This site asks a binder to deal with a great deal of positive charge. Lysines and arginines, many of them on loops, are interspersed with proline, isoleucine and aromatic side chains, so the surface offers both salt bridges and nonpolar contact, and any charge buried there needs a partner. The target is an HK97 gp10 family phage protein from Magnetovibrio blakemorei, possibly a single domain of it, and the binder is an acidic minibinder of 70 residues with two helices. All structures and effects on binding described here come from a prediction model, and none from a laboratory experiment.

Target sequence: MTMHLQEIKMPFLKNLNIAAEEAPNQQSPFDKAKSSLLSNLTHQLASAKAMVAGEAYFVTKMQTVEENGVNVRKPVKRPIRHWYWRDSTGAVRIAVRVSNKRIELAKGMTDIVVGNDKELPAVIKQVIDAVNAGELDKVIEDAVKARKTLKKAS

Starting binder: SDEEEDEDEEDEIYDEIYDKLMASYMKIVNKLSKNMSKAEAFEIEQPVYQLADEELDEIVEEYEKEVESQ

Here is the predicted structure of the unmutated complex.
């Protein structure tokens, strides 16, 4: 940040470190996407643990409902999208989503074959560790760039 | 940062569509499972998640094709 013209006209301000207004949220699109991925994986882990226990998993969301003409916010339980499923052989598979799209974890390959559903929680923990270690950073960045291209075209 | 807010709005829309699909499918499955044990009902509920997931993917794909054609 340079203040050359202001320094000439403002002798009392010239020695101060003057900067533009700081943006309220400085999180980059990449950092936001990575944080969202980790949050979603945490929900997938909890959902997988519940599935192994034979239980459904829900998240609590605040929903605005109208009661007697007044808007009231109430907690409601909502299902989450499962990133895992049983394939045609009966084996459990999981695919990682970024921006609601299954991403390629290897060239041309989106799926992790888990096999037995009891192993799904451990596999999700490995994916979380891979994200935290930066192993998915390129894939996340590519997904962010692809989304920006679609916005500019529209 | 305004363009990032548009992406957040799309994600919220997709979540809302998923919630509506799940609610619709679960109404039917809950009626069918009325006389089942809890374990049996749980088992027939699991495919609903894949059904809703697949339908949402189709909806998103059609939407993205329309956006690209503009």
């Amino acid at each position: 940040m340079t203040m050359h013209l202001q320094e000439i006209k403002m002798p009392f301000l010239k020695n101060l470190n003057i900067a533009a207004e700081e943006a309220p949220n400085q999180q980059s699109p990449f950092d936001k996407a990575k944080s969202s991925l980790l949050s979603n994986l945490t929900h997938q882990l909890a959902s997988a643990k519940a599935m192994v226990a034979g239980e459904a998993y829900f998240v609590t969301k605040m929903q605005t409902v109208e009661e007697n003409g007044v808007n009231v916010r109430k907690p409601v339980k909502r299902p989450i999208r499962h990133w895992y499923w049983r394939d045609s052989t009966g084996a459990v598979r999981i695919a990682v989503r970024v921006s609601n799209k299954r991403i390629e974890l290897a060239k041309g390959m989106t799926d992790i074959v888990v096999g037995n559903d009891k192993e799904l929680p451990a596999v999700i923990k490995q994916v979380i560790d891979a994200v935290n270690a930066g192993e998915l950073d390129k894939v996340i960045e590519d997904a962010v760039k692809a989304r920006k291209t679609l916005k500019k075209a529209s | 940062s305004d363009e990032e807010e548009d992406e957040d709005e799309e994600d919220e829309i997709y979540d809302e569509i998923y919630d509506k699909l799940m609610a619709s499918y679960m109404k039917i499955v809950n009626k069918l499972s009325k006389n089942m044990s809890k374990a049996e009902a749980f088992e027939i509920e699991q495919p609903v998640y894949q059904l809703a997931d697949e339908e949402l993917d189709e909806i998103v794909e059609e939407y993205e094709k329309e956006v690209e054609s503009q």

Each design makes several replacements in the template, the best binder so far, and is compared with it. The starting binder is the first template.

## Design 1

The replacements are E4→A, D8→E, D11→Q and L56→E. On the target, E4 grazes P29 and K32, D8 pairs with K32, D11 bonds to N100 and R147, and L56 rests against R81. Predicted binding is much weaker. The model cannot place the binder reliably, so the cause is open, though swapping a nonpolar contact for a charge at 56 may contribute.

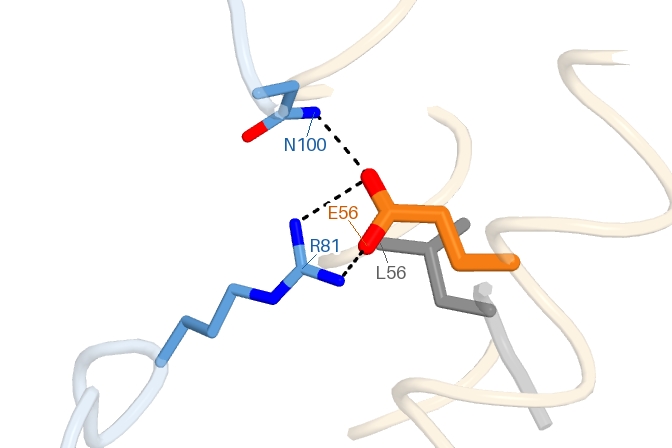
L56→E beside target R81 and N100, with the old side chain gray, the new one orange and target residues blue. These views use one predicted model apiece and draw its polar contacts as dashes; the text follows the consensus of the predictions, so the two can differ.

## Design 2

Here E3→Y and D8→Q remove acids that meet target K151 and K32, respectively. The pair is predicted to weaken binding. Neither new residue keeps a steady contact, and binder D11 loses its hydrogen bond to target N100, although D19 finds target K61. The first helix may be less well held near its start.

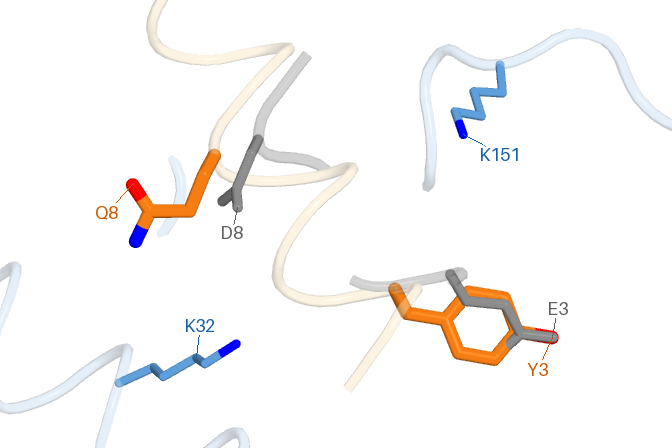
E3→Y and D8→Q with target K32 and K151.

## Design 3

This design combines E3→A, E7→V, Y18→F and E68→A. The glutamates touch target K151, R147 and L150, in that order, while Y18 lies against I80 and R81 and hydrogen-bonds to the I80 backbone. The binder is far less likely to bind, by the model, and has no dependable placement. Shedding several acids beside a basic surface could be responsible, but no single replacement can be blamed.

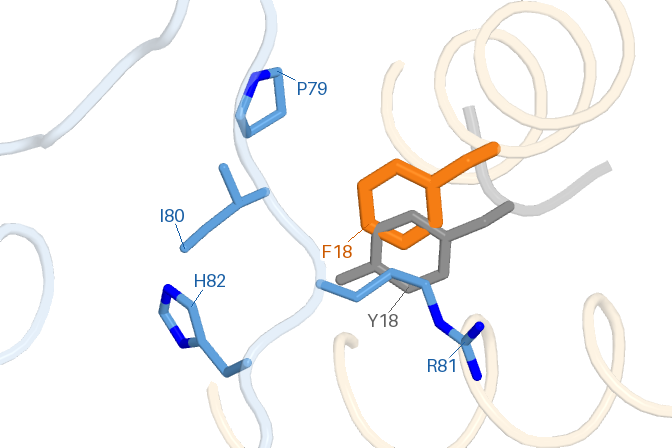
Y18→F beside target P79, I80, R81 and H82.

## Design 4

D8→E lengthens the partner of target K32, D11→T alters the residue bonded to N100 and R147, and E68→V alters the one against L150. Together they are predicted to destabilize the complex. E8 keeps its salt bridge, but T11 only brushes N100 and V68 only brushes L150. The lost polar bonds at 11 are one plausible cause.

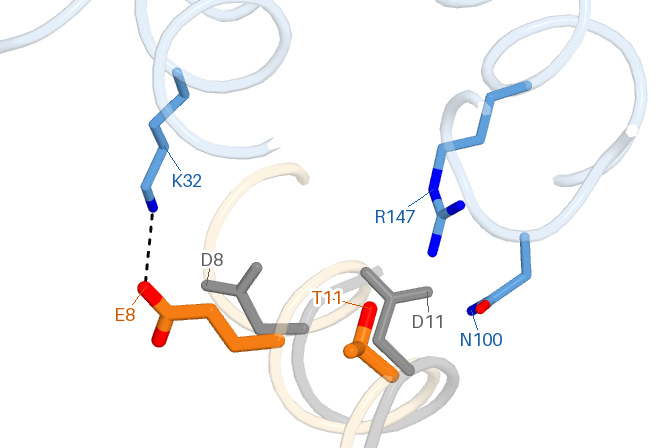
D8→E and D11→T with target K32, N100 and R147.

## Design 5

Next come Y18→F, M22→Y and Q50→I, where the old residues contact target I80 and R81, P79, and W85, respectively. Predicted binding is far weaker, and no trustworthy complex emerges. A rigid tyrosine may fit against P79 less readily than a flexible methionine, though the other replacements could matter as well.

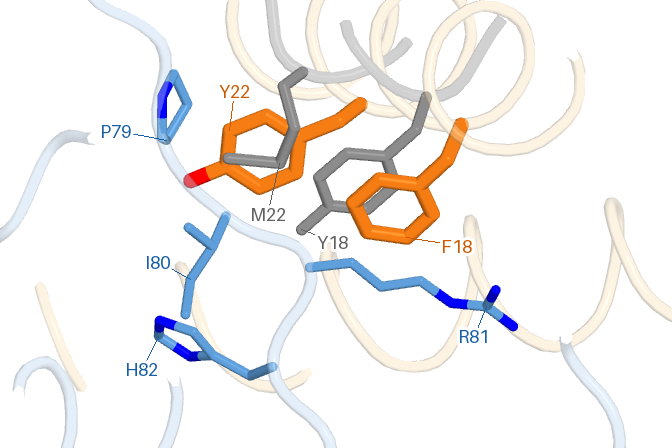
Y18→F and M22→Y along the target loop from P79 to H82.

## Design 6

The replacements are E3→D, Y14→L, D53→W and D57→Q. E3 meets target K151 and Y14 skims N100, while both aspartates pair with R81 and R97, and D53 also with R102. The set is predicted to weaken binding sharply, leaving the binder's position uncertain. Tryptophan is probably too bulky among these arginines, and glutamine at 57 cannot offset their charge.

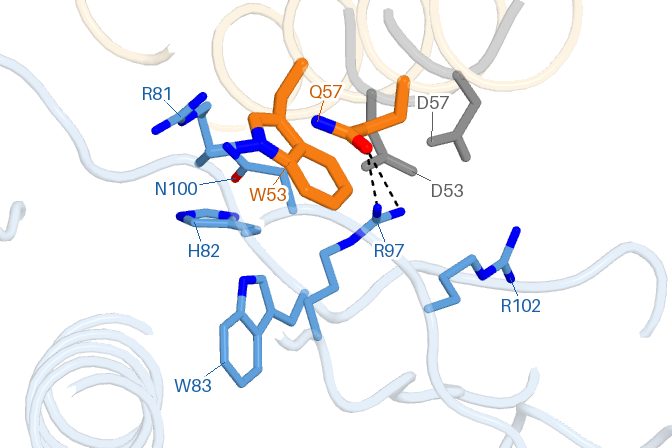
D53→W and D57→Q near target R81, R97 and R102.

## Design 7

This design carries E16→D, D53→S and E64→D. E16 has no regular partner, D53 sits among target R81, R97 and R102, and E64 pairs with K101. Predicted binding is stronger, and this becomes the template.

S53 gives up the salt bridges but hydrogen-bonds to R81, retaining the backbone bond too, and D64 still reaches K101. A charge at 53 is evidently dispensable. A small hydroxyl may satisfy the arginine at a lower cost in displaced water, although the gain belongs to the replacements jointly.

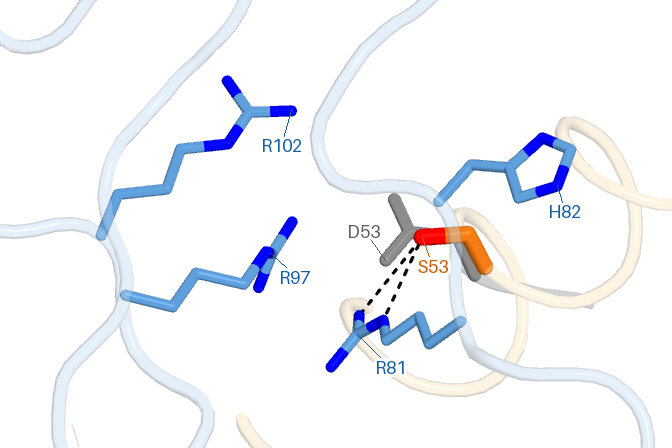
D53→S with target R81, H82, R97 and R102.

## Design 8

E4→D, E7→V and D11→N change residues that now touch target P29, R147, and (lightly) S99 and N100. Predicted binding is about the same, so the template stays. D4 remains against P29, V7 only grazes S99 and R147, and N11 hydrogen-bonds to N100. Binder V67 gains target L150 as D19 loses its salt bridge to R78, so small gains and losses may cancel.

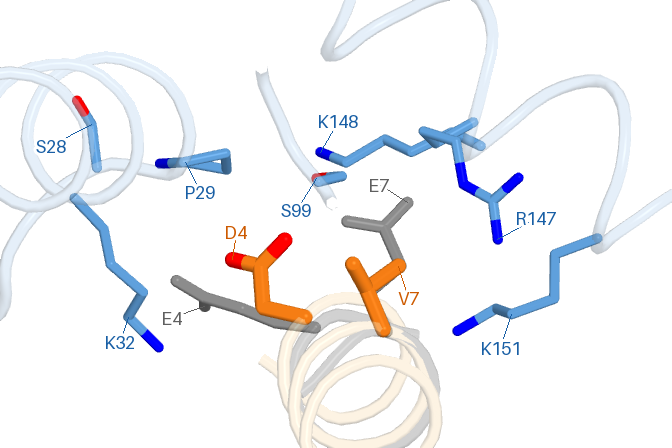
E4→D and E7→V near target P29, S99 and R147.

## Design 9

Here E4→D accompanies Y49→S and S53→K. E4 touches target P29, Y49 lies against P79 and H82, and S53 bonds to R81. The combination is predicted to destabilize the complex severely, and the model settles on no clear arrangement. Since D4 was just tolerated, suspicion falls on the lost aromatic ring and on a lysine placed among arginines.

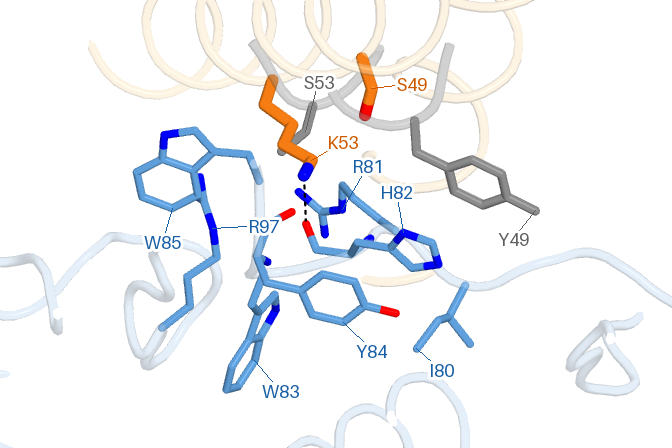
S53→K and Y49→S near target R81, H82 and R97.

## Design 10

F42→A trims the ring that covers target G54 and E55, and D64→E restores the original partner of K101. Predicted binding is much weaker. A42 no longer reaches the target, whereas E64 keeps its salt bridge and adds contact with L150. The missing ring is the likelier cause: glycine leaves the target backbone exposed, a good resting place for a flat side chain.

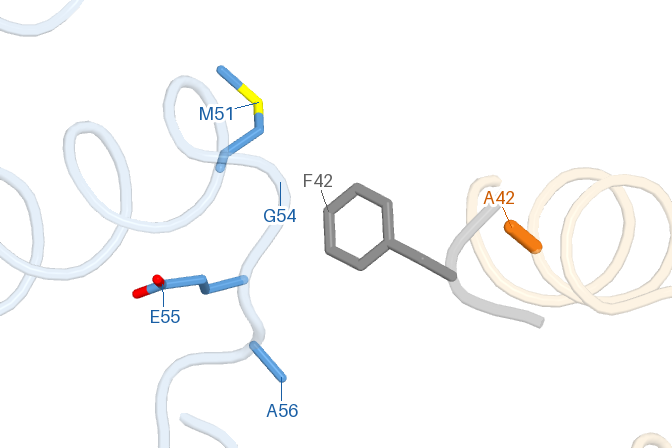
F42→A beside target M51, G54, E55 and A56.

## Design 11

The replacements D8→L, M22→N, F42→R and L56→R affect contacts with target K32, P79, G54 and E55, and R81, respectively. By the model, this binder is much less likely to bind, and its docking is unresolved. Putting polar groups in place of nonpolar ones, while adding positive charge against a basic target, probably accounts for it.

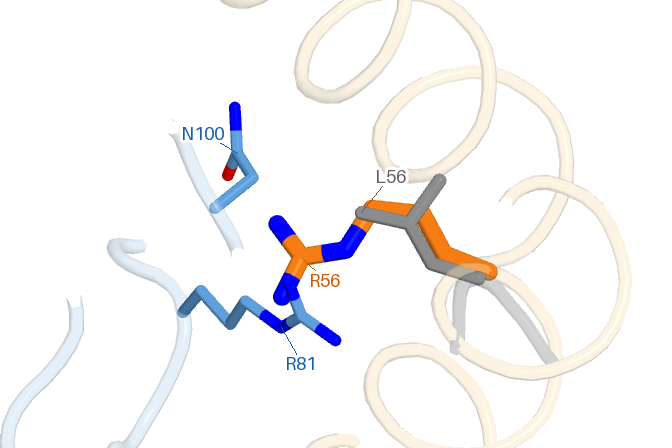
L56→R laid onto the template's pose, with target R81 and N100.

## Design 12

This design has E10→M, D19→E and L56→I. E10 pairs with target R147, D19 with R78, and L56 leans on R81. Predicted binding is essentially unchanged, and none is carried forward. M10 loses contact, E19 keeps R78 and also reaches P79, and binder Y49 slips off P79. I56 still lies against R81, suggesting that a similar aliphatic side chain can do leucine's job.

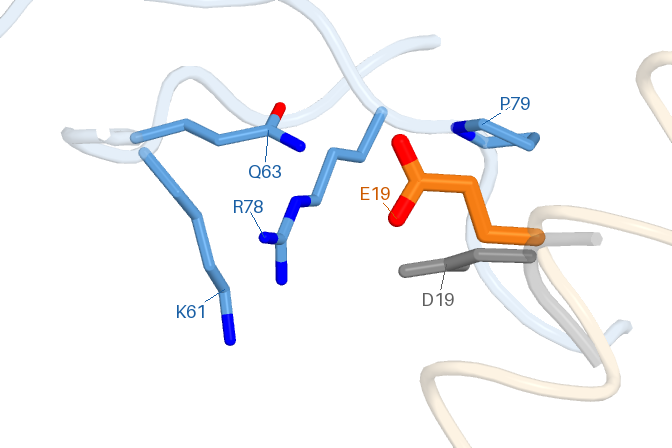
D19→E with target K61, R78 and P79.

## Design 13

Now D8→E and Y18→F are joined by K20→E. D8 pairs with target K32, Y18 contacts I80 and R81 with a hydrogen bond to the I80 backbone, and K20 has no steady partner. The model predicts little change in binding, and the template is kept.

F18 lies along P79, I80 and R81, E8 and E20 make no lasting contact, and binder D16 picks up target R78. Neither the tyrosine hydroxyl nor the K32 salt bridge seems essential here, so Y18→F alone is unlikely to explain designs 3 and 5.

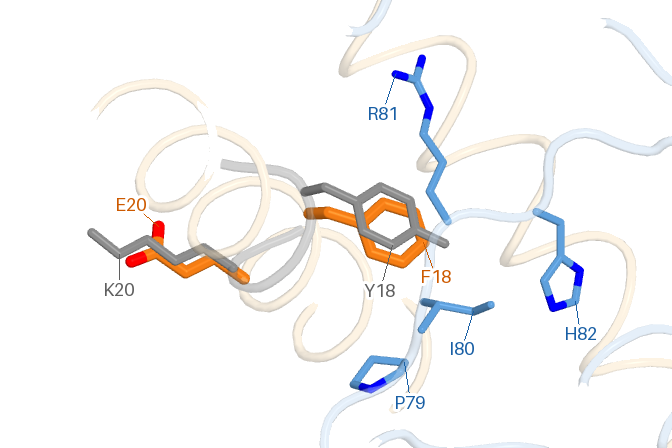
Y18→F and K20→E, with target P79, I80, R81 and H82.

## Design 14

The replacements are E3→D, E7→N, D19→Y and L56→F. E3 skims target K148, K151 and K152, E7 touches R147, D19 pairs with R78, and L56 contacts R81. They are predicted to weaken binding greatly. Without a reliable structure the reason is a guess, but the new rings at 19 and 56 may crowd the loop carrying R78 and R81.

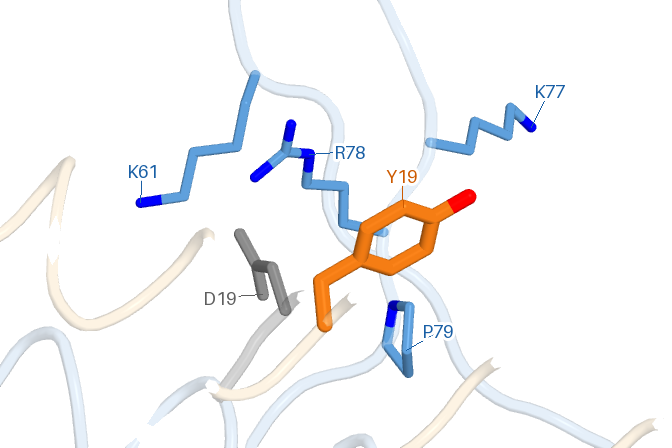
D19→Y near target K61, R78 and P79.

## Design 15

M22→V shortens the side chain against target P79, and F42→Y adds a hydroxyl to the ring over G54 and E55. Predicted binding is far weaker. V22 still touches P79, but Y42 makes only glancing contact with M51, G54 and E55. The hydroxyl may stop the ring from seating, though valine, which suits a helix less well than methionine, could share the blame.

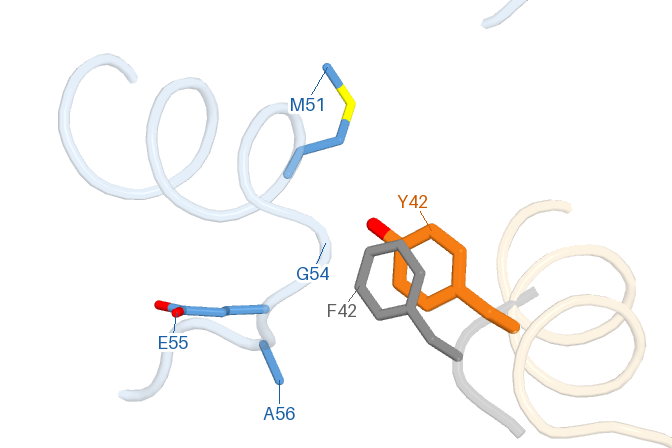
F42→Y beside target M51, G54, E55 and A56.

## Design 16

D19→V replaces the acid paired with target R78, and A23→K changes a residue with no steady contact. The pair is predicted to stabilize the complex, and both enter the template.

V19 lies against R78 and P79, and binder D16 takes over the salt bridge to R78. Binder Y18 gains contact with P79 while Y49 loses it, and K23 stays clear of the target. The loop probably benefits from extra nonpolar cover while its arginine keeps a partner, but valine's share is not isolated.

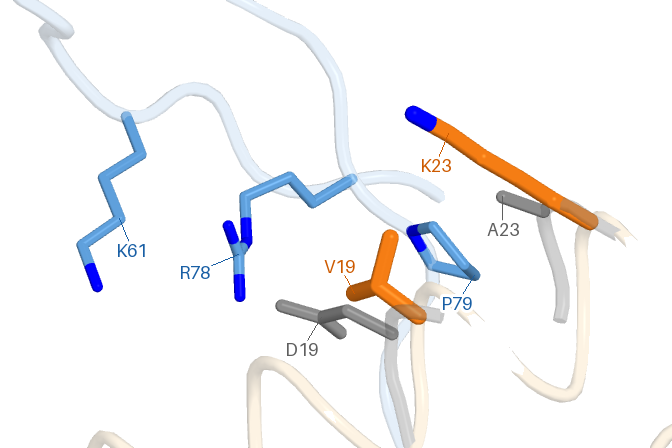
D19→V and A23→K, with target K61, R78 and P79.

## Design 17

This design combines E5→M, Y14→F, Y18→F and E68→A. E5 has no regular partner, Y14 touches target N100, Y18 spans P79 to R81 and bonds to the I80 backbone, and E68 rests on L150. The set is predicted to strengthen binding and becomes the template.

Both phenylalanines keep the ring contacts, M5 grazes target K32, and A68 brushes L150, A153 and S154. Binder Y49 returns to P79, D64 adds a salt bridge to R147, and V67 meets K151. The second helix may be seating more closely. Since F18 appeared in design 13 without a net gain, it cannot simply be given the credit.

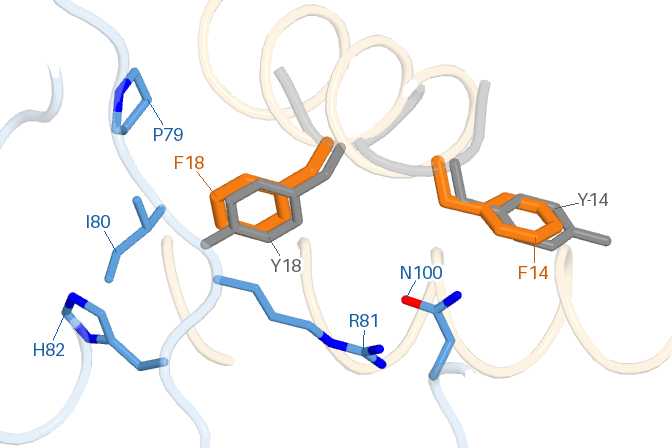
Y18→F and Y14→F with target P79, I80, R81 and N100.

## Design 18

Here the replacements are E10→M, S53→A and A68→P. E10 now pairs with target R147 and K151, S53 hydrogen-bonds to R81, and A68 lightly touches the target's C-terminal end. Predicted binding is weaker.

The binder shifts: M10 moves against target T149 and L150, and binder E3 and M5 form backbone bonds with target K152 and L150. A53 keeps only the backbone hydrogen bond and nonpolar contact with R81, P68 loses touch, and D64 and V67 lose contacts with the target's last helix. Proline may fray the end of the binder's second helix, and the lost hydroxyl could add to the cost.

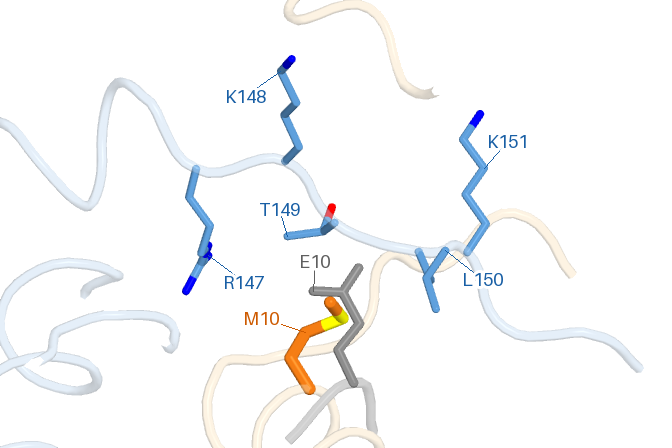
E10→M beside target R147, T149, L150 and K151.

## Design 19

Y25→L changes a residue with no steady contact, and E61→D shortens an acid paired with target K101. Predicted binding holds about level, and the template stands. L25 stays off the target and D61 keeps the salt bridge, though binder E7 loses its own with R147. The flexible lysine can presumably reach either acid.

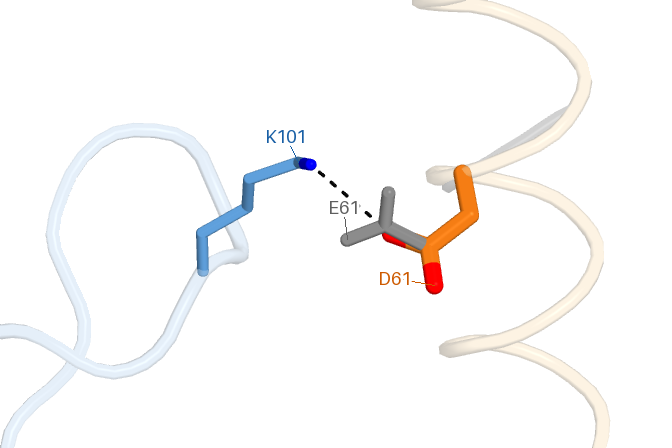
E61→D with target K101.

## What this target favors

The best binder overall is design 17, with a confidently modelled interface and much stronger predicted binding than the start. It carries E5→M, Y14→F, E16→D, Y18→F, D19→V, A23→K, D53→S, E64→D and E68→A.

Final binder: SDEEMDEDEEDEIFDDIFVKLMKSYMKIVNKLSKNMSKAEAFEIEQPVYQLASEELDEIVEEYDKEVASQ

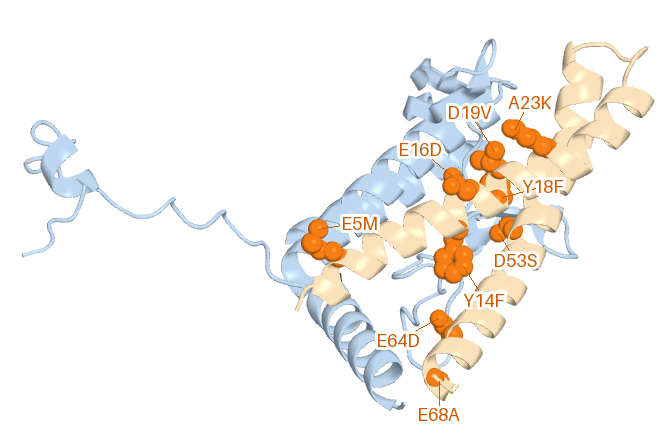
The final complex, target pale blue and binder pale orange, with side chains that differ from the start as orange spheres.

The predictions favor nonpolar cover for the target segment from R78 to H82, supplied by binder F18, V19, M22, Y49 and an aliphatic residue at 56. Binder F14 lies against target N100, and F42 covers M51, G54 and E55. Every design that alters 22 or 42 is predicted to bind far more weakly, though always alongside other replacements. At 53, the model favors a small hydrogen-bonding side chain facing R81.

Acids belong around these contacts: binder E7 and E10 toward target R147, E12 and D16 toward K61 and R78, D57 toward R81 and R97, and E61 and D64 toward K101. Individual salt bridges can often be traded, and the length of the acid at 61 seems to matter little.

The predictions argue against bulk or positive charge at 53, charged or aromatic residues at 56, shrinking the rings at 42 and 49, or adding a hydroxyl at 42. They also suggest caution with proline at the end of the second helix and with removing several acids at once.